# Nanobody substitutions against an Asticcacaulis HdeA/HdeB family protein

This mostly helical site on an HdeA/HdeB family protein from Asticcacaulis mixes aliphatic side chains with charged and polar ones. A binder must cover the nonpolar surface while leaving each polar group either a partner or access to water.

Target sequence: MFGRLVMGMMLVAGAAQAQTAVPPAPVPQSSKQELEEFAKGCAAVYLMAADTAKGDDLSQAMVRGASTVDYYRQSTGLTAEQVNQAITDMRDRLTERLARNPQPSLKELRANCDAAFSRAGG

Starting nanobody (VHH): EVQLVESGGGLVQPGGSLRLSCAASDYTFSGYRMGWYRQAPGKGREFVAAIKPDGSTYYADSVKGRFTISRDNSKNTVYLQMNSLRAEDTAVYYCAALRSGGGVRFYWGQGTQVTVSS

A model of the two together, with the target as the first chain:
């Protein structure tokens, strides 16, 4: 897995920004920290989506989730266990938010993450 | 601390078969979703197959009917039986383990090379 695939996520237009729980898509001038927060959010979204996804949708969630996790690890320099804990915390936060307010849905949050991969050519 | 170790790669002629194994060390294997991914030279990584804890299996279209994923929970091992191999199956094959219940756990193996060449 290569950070180059996940790096393209940083160039997604910010049209879907502003919703809570999952960081908005970064703009081109985003700081390293903002890009890391977006990646952490998308990693959680893809891992949650993989629990219910099927077929090609599951394939995509698995690949993109793996690539996003790897980007987050490489960018932050965290250990695997620290990365897993950070994503667990984000997953828990998203779960609580969706229980209180189902909009935007997990599917909509995932669509924002998917847009980053489309711009990376993958 | 957690390691996934792939084995079974090698050189094989088109039409041949290989069986890949991925052994997990020091783990309660039965709760993990296990998967195989591959990366060919000059290409991005692609999904090959996955098996969920309940035994459900999933395959990329390019390998359906030729590859079979299975698991042996007593050995903490997942297998990929690869039949009718083609040149385009040449890649480094990676095992991955994912568990999302409780705390998130996500791990990769180091990869094993599969080369299909006449």
């Amino acid at each position: 897995m290569f950070g180059r695939l996940v790096m393209g996520m940083m160039l997604v237009a910010g049209a879907a920004q502003a919703q809570t729980a999952v960081p908005p898509a970064p703009v081109p001038q985003s700081s390293k920290q903002e890009l890391e927060e977006f990646a952490k959010g998308c990693a959680a979204v893809y891992l949650m989506a993989a629990d219910t996804a099927k077929g090609d949708d599951l394939s995509q969630a698995m690949v993109r989730g793996a690539s996003t996790v790897d980007y987050y690890r490489q960018s932050t320099g965290l250990t695997a266990e620290q990365v897993n804990q950070a994503i667990t915390d984000m997953r828990d936060r998203l779960t609580e938010r969706l229980a209180r307010n189902p909009q935007p849905s997990l599917k909509e949050l995932r669509a924002n993450c998917d847009a980053a991969f489309s711009r990376a050519g993958g | 601390e957690v390691q996934l170790v792939e084995s079974g790669g090698g050189l094989v002629q088109p039409g041949g078969s290989l069986r890949l194994s991925c052994a997990a060390s020091d783990y309660t294997f039965s709760g993990y979703r296990m998967g195989w991914y591959r990366q060919a030279p000059g290409k991005g990584r692609e999904f090959v197959a996955a098996i969920k804890p309940d035994g459900s299996t999933y395959y990329a279209d390019s390998v359906k009917g030729r590859f079979t994923i299975s698991r042996d929970n007593s050995k903490n091992t997942v297998y990929l039986q690869m039949n009718s191999l083609r040149a385009e199956d040449t890649a480094v094959y990676y095992c991955a383990a994912l568990r999302s219940g409780g705390g998130v756990r996500f791990y990769w193996g180091q990869g094993t090379q599969v080369t299909v060449s006449s």

All structures and binding outcomes were computed from modeled complexes, not measured. Numbering is sequential along each chain rather than by an antibody scheme, and every substitution was in the binder.

## Lys52→Ile + Ser100→Thr + Val104→Ile

This candidate outperformed the start in silico and became the best design so far. In CDR2, Ile52 gave up a hydrogen bond to the backbone of target Asp51. In CDR3, Thr100 kept serine's hydrogen bond to Asp51 and added packing, while Ile104 retained valine's contacts with target Leu47, Ile87 and Thr88. Fuller packing may have contributed, but no substitution was isolated.

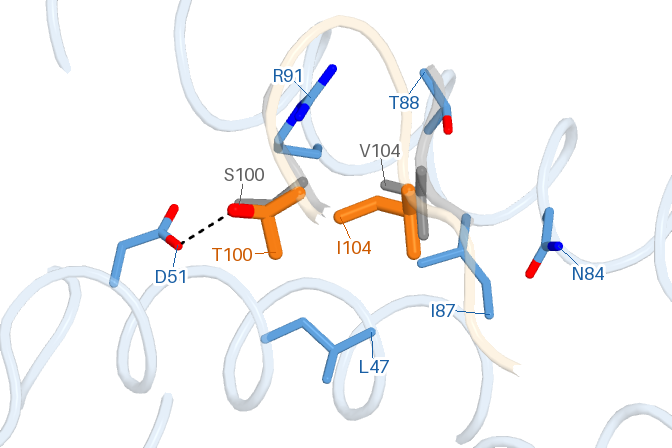
Val104→Ile + Ser100→Thr near target Leu47, Asp51 and Ile87, with old side chains gray, new ones orange and target residues blue. Dashes in these pictures mark polar contacts in a single prediction; only those that persist from model to model count as bonds in the text.

## Tyr58→Arg + Gly103→Thr

These substitutions left predicted binding about level and were not kept. CDR2 residue 58 moved from target Gly55 and Leu58 to Ser59 and Gln60, apparently an even trade. Thr103 in CDR3, like glycine, only grazed the target.

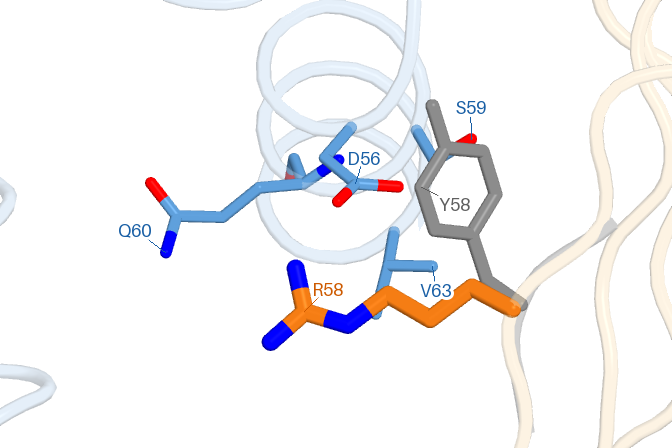
Tyr58→Arg near target Ser59 and Gln60, with the old binder overlaid on the new pose.

## Thr100→His + Arg105→Asn

By the model, this CDR3 pair was far less likely to bind. Thr100 had hydrogen-bonded to target Asp51, whereas Arg105 had only brushed target Asn84. No reliable complex emerged, leaving the cause unresolved.

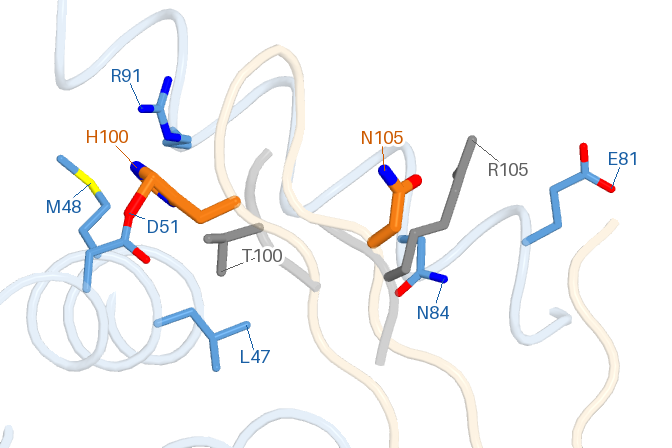
Thr100→His + Arg105→Asn with target Asp51, Asn84 and Arg91.

## Thr100→Arg + Phe106→Tyr

The predicted effect of this pair was strongly negative. It enlarged the residue beside target Asp51 and added a hydroxyl to the CDR3 ring lying against target Ala66 and Val69. The binder could not be placed confidently, so the new contacts were unknown.

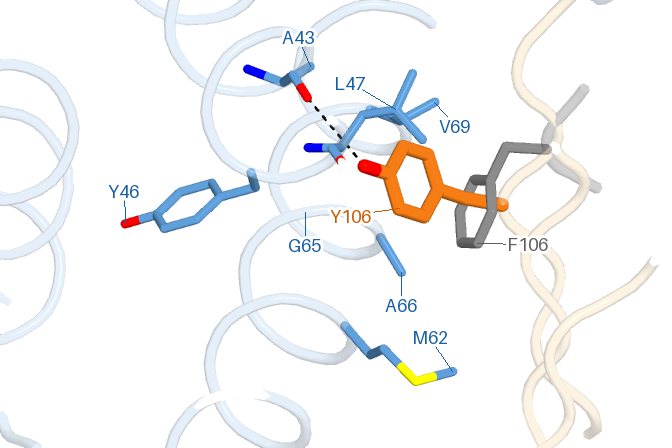
Phe106→Tyr with target Leu47, Ala66 and Val69.

## Arg105→Lys + Phe106→Tyr

This candidate underperformed the best design so far in silico. Lys105 stayed peripheral, and Tyr106 reproduced phenylalanine's contacts, while binder Tyr107 lost its packing against target Ala80. An unpartnered hydroxyl beside nonpolar surface may have been costly.

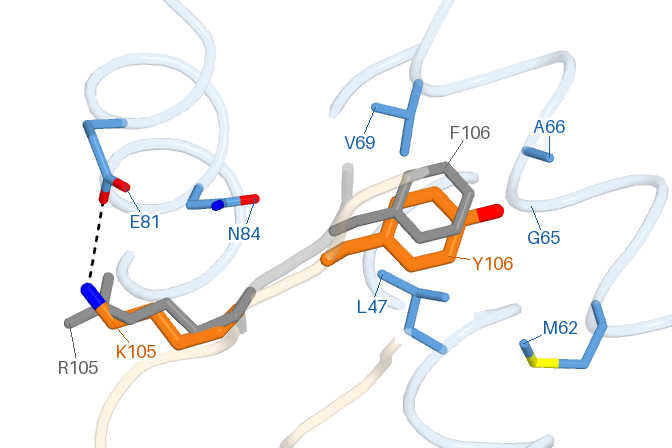
Phe106→Tyr + Arg105→Lys near target Ala66, Val69 and Asn84.

## Arg33→Met

Arg33→Met in CDR1 was predicted to be roughly neutral and was not retained. Arginine's salt bridge to target Asp51 and hydrogen bond to the Ala50 backbone gave way to packing against target Met62. Nonpolar contact apparently offset the polar losses.

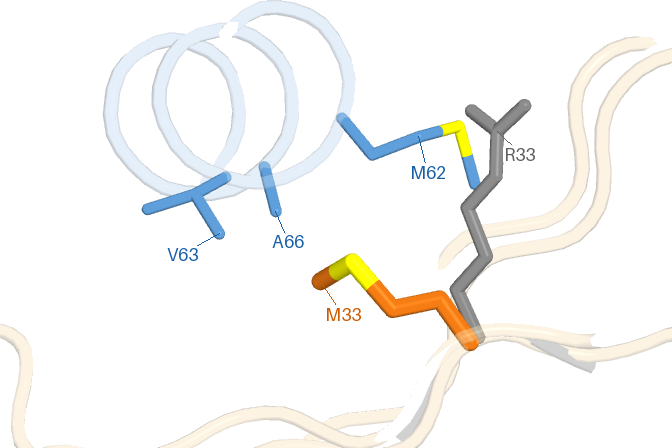
Arg33→Met near target Met62, Val63 and Ala66, with the old binder overlaid on the new pose.

## Arg33→Ile + Gly103→Pro + Ile104→Val

Modeled binding scarcely changed with these three, which were set aside. Ile33 likewise exchanged target Asp51 for Met62, Pro103 remained marginal, and Val104 kept isoleucine's partners.

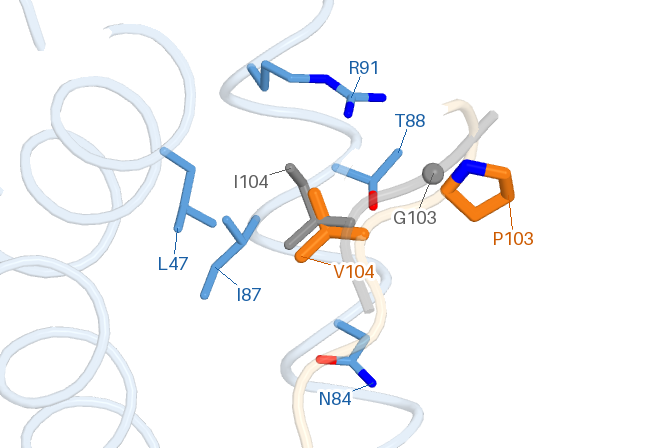
Ile104→Val + Gly103→Pro near target Leu47, Ile87 and Thr88.

## Arg33→Ile + Ile104→Val + Arg105→Lys

This combination was predicted to diminish binding. Ile33 again met target Met62 and Lys105 made little contact, but the pose shifted and Val104 no longer packed against target Thr88. That looser fit may explain the difference from the preceding candidate.

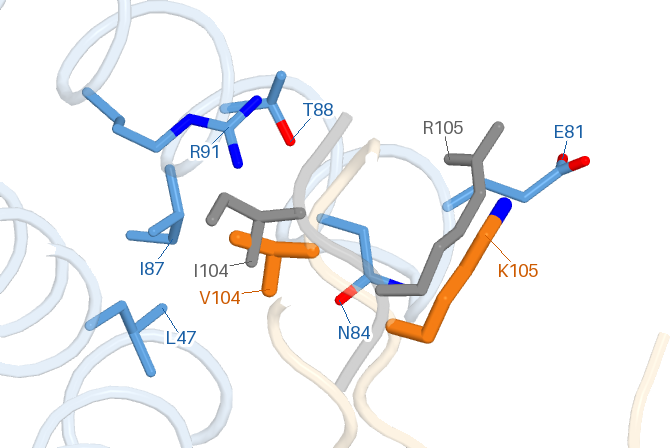
Ile104→Val + Arg105→Lys near target Leu47, Asn84 and Thr88.

## Tyr58→Ile + Ile104→Trp + Arg105→Leu

These substitutions were expected to hurt greatly, and gave no dependable pose. Tryptophan may have been too large for isoleucine's place against target Leu47, Ile87 and Thr88, although the other changes could also have mattered.

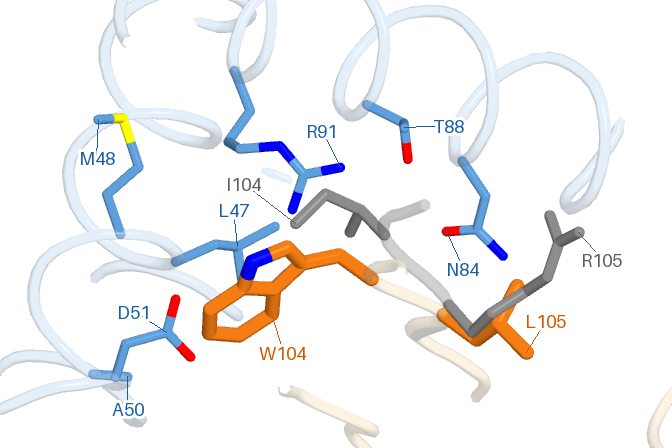
Ile104→Trp + Arg105→Leu with target Leu47, Asn84 and Thr88.

## Gly102→Tyr + Tyr107→Phe

This CDR3 candidate underperformed severely in silico, with no trustworthy complex. Phenylalanine lacks the hydroxyl of Tyr107, which had hydrogen-bonded to target Glu81 and Asn84, and replacing glycine restricts a loop's backbone. Either change might have been responsible.

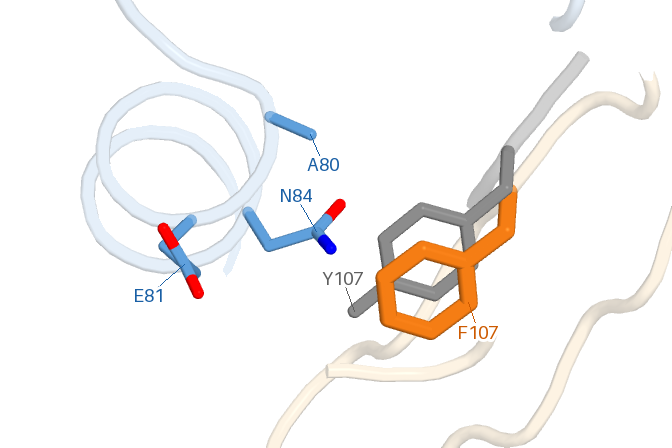
Tyr107→Phe with target Ala80, Glu81 and Asn84.

## Arg105→Lys

Alone, Arg105→Lys had little predicted effect and was not kept. Where arginine had skimmed target Asn84, lysine formed a salt bridge with target Glu81. Such pairs often gain little at an interface edge, where water competes.

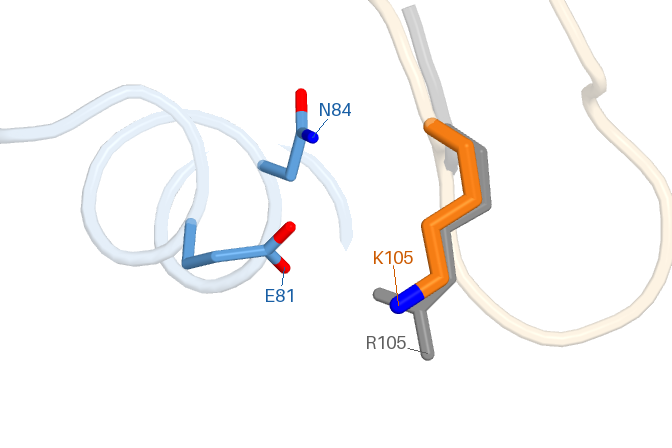
Arg105→Lys near target Glu81 and Asn84.

## Arg33→Met + Tyr58→Arg

Together these were predicted to boost binding, and both were carried forward. In a shifted pose, Met33 covered target Met62, Val63 and Ala66. Arg58 left tyrosine's partners for a salt bridge with target Asp56 and a hydrogen bond to Ser59, and framework Tyr37 gained hydrogen bonds to target Ser67. Binder residues 33 and 100 both lost their polar links to target Asp51. Neither substitution had helped in earlier candidates, suggesting cooperation.

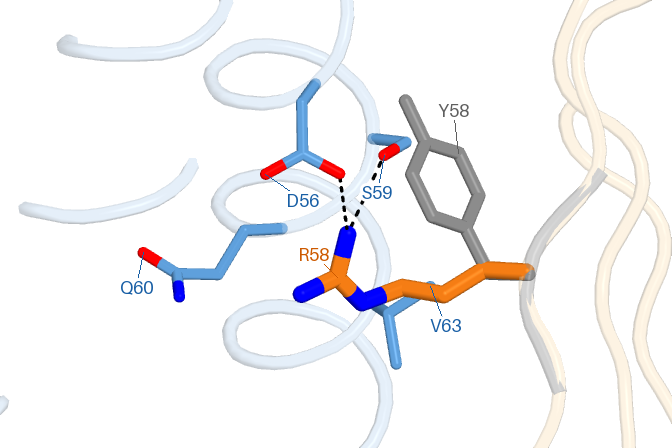
Tyr58→Arg near target Asp56 and Ser59, with the old binder overlaid on the new pose.

## Thr100→Arg

Thr100→Arg made binding more likely, by the model, and was retained. Arginine gave up a backbone hydrogen bond to target Arg91, but lay along target Leu47, Ala50 and Met62 and formed a salt bridge with Asp51. The earlier Arg100 candidate had carried Tyr106 and still contained Arg33, so removing that competing positive charge plausibly made room.

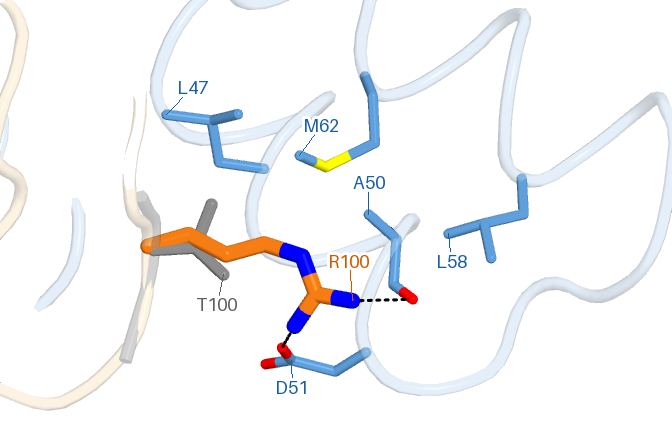
Thr100→Arg near target Leu47, Ala50, Asp51 and Met62.

## Asp54→Glu + Arg105→Gln

This pair was expected neither to help nor to hurt, and was dropped. Before and after, residues 54 (CDR2) and 105 only skirted target Leu58 and Asn84, respectively.

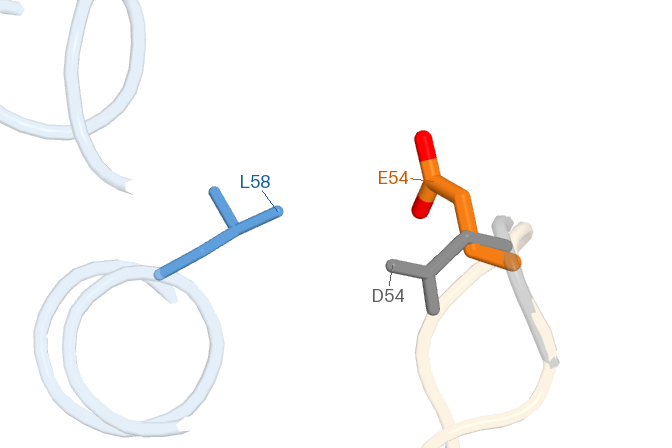
Asp54→Glu near target Leu58.

## Ile104→Leu + Phe106→Tyr

For this pair the predicted effect was negative. Leu104 packed against target Val69 and Asn84 instead of Thr88 and Arg91, while Tyr106 left target Ala66 and hydrogen-bonded to Asp70. Leucine's different branching may have suited the surface less well.

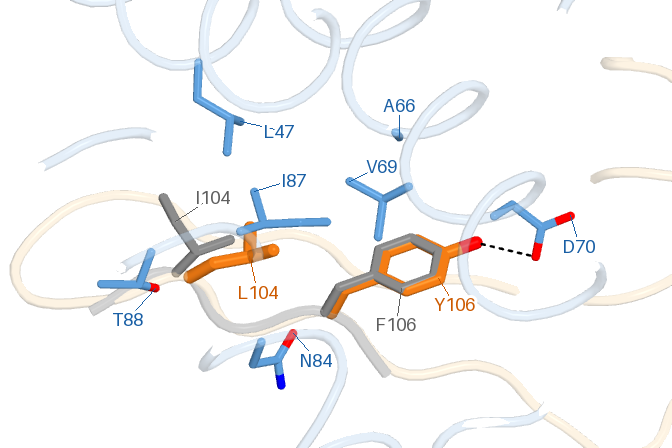
Ile104→Leu + Phe106→Tyr near target Val69, Asp70 and Ile87.

## Gly102→Asp + Ile104→Trp

These changes were predicted to diminish binding sharply. Asp102 lost glycine's backbone hydrogen bond to target Arg91. Trp104 abandoned target Ile87 and Thr88 for the region around Ala50, where binder Arg100 lost packing, suggesting competition for space.

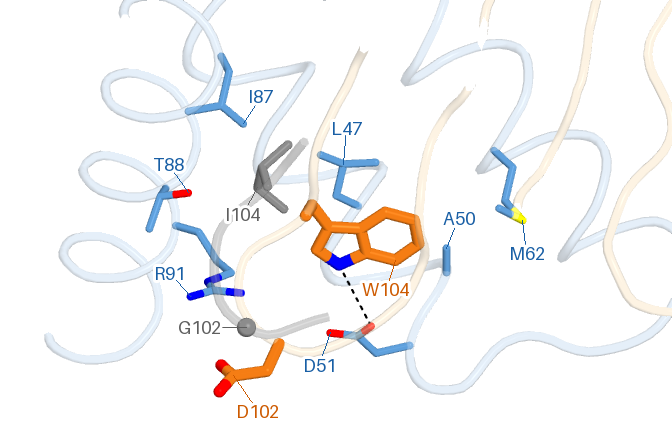
Ile104→Trp + Gly102→Asp near target Ala50, Asp51 and Arg91.

## Arg105→Lys + Phe106→Tyr

On this background the pair outperformed the best design so far in silico and was kept. Lys105 remained peripheral, Tyr106 traded packing against target Ala66 for a hydrogen bond to Asp70, and framework Gln39 gained one to target Gln74. The Asp70 bond had been absent when the same pair underperformed, so the intervening pose shift may have given the hydroxyl a partner.

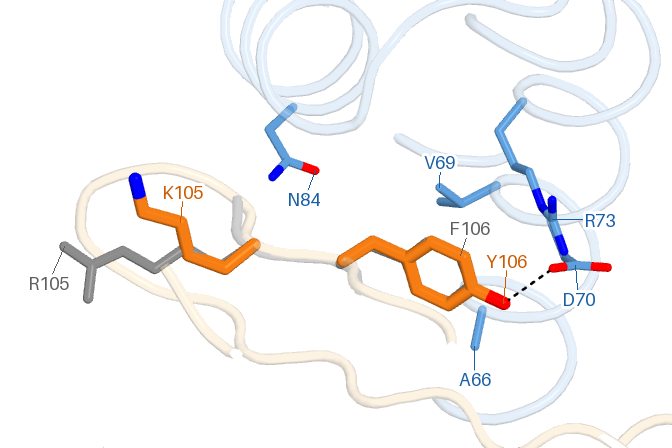
Phe106→Tyr + Arg105→Lys near target Val69, Asp70 and Asn84.

## Leu98→Phe + Ile104→Tyr

By the model, this candidate was much less likely to bind. Phe98 in CDR3 lost contact with target Leu47, and Tyr104 lost both packing and a backbone hydrogen bond at target Thr88. The two rings probably fitted poorly where aliphatic side chains had sat.

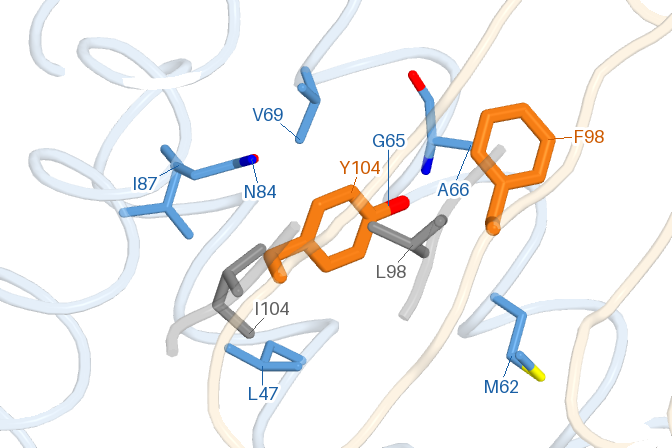
Ile104→Tyr + Leu98→Phe near target Leu47, Ala66 and Ile87.

## The final design and the target's preferences

The best design overall carried Arg33→Met + Lys52→Ile + Tyr58→Arg + Ser100→Arg + Val104→Ile + Arg105→Lys + Phe106→Tyr. It far outperformed the start in silico, with a confidently modeled interface.

Final sequence: EVQLVESGGGLVQPGGSLRLSCAASDYTFSGYMMGWYRQAPGKGREFVAAIIPDGSTRYADSVKGRFTISRDNSKNTVYLQMNSLRAEDTAVYYCAALRRGGGIKYYWGQGTQVTVSS

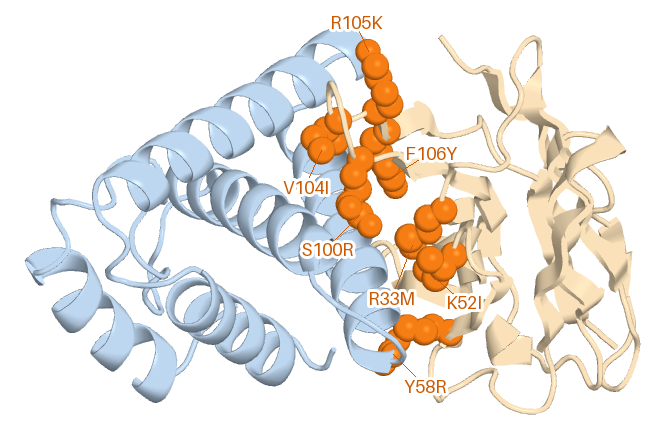
The final complex, with the target pale blue, the binder pale orange and side chains differing from the start as orange spheres.

The predictions favored a nonpolar center, with binder Met33 and Ile52 over target Met62, Leu98 against target Leu47, and β-branched Ile104 against target Ile87 and Thr88. Around it, they favored partners for the target's aspartates: Arg58 for Asp56, Arg100 for Asp51 and Tyr106 for Asp70. The last two were favored only once Met33 and Arg58 were present. CDR3 backbone hydrogen bonds to target Asn84, Thr88 and Arg91, together with framework contacts, completed the interface, while peripheral position 105 tolerated lysine or glutamine.

The predictions argued against aromatic bulk at binder positions 98 and 104, leucine at 104, replacement of Gly102, simultaneous arginines at 33 and 100, and an unpartnered hydroxyl at 106, although each caution came from combined substitutions.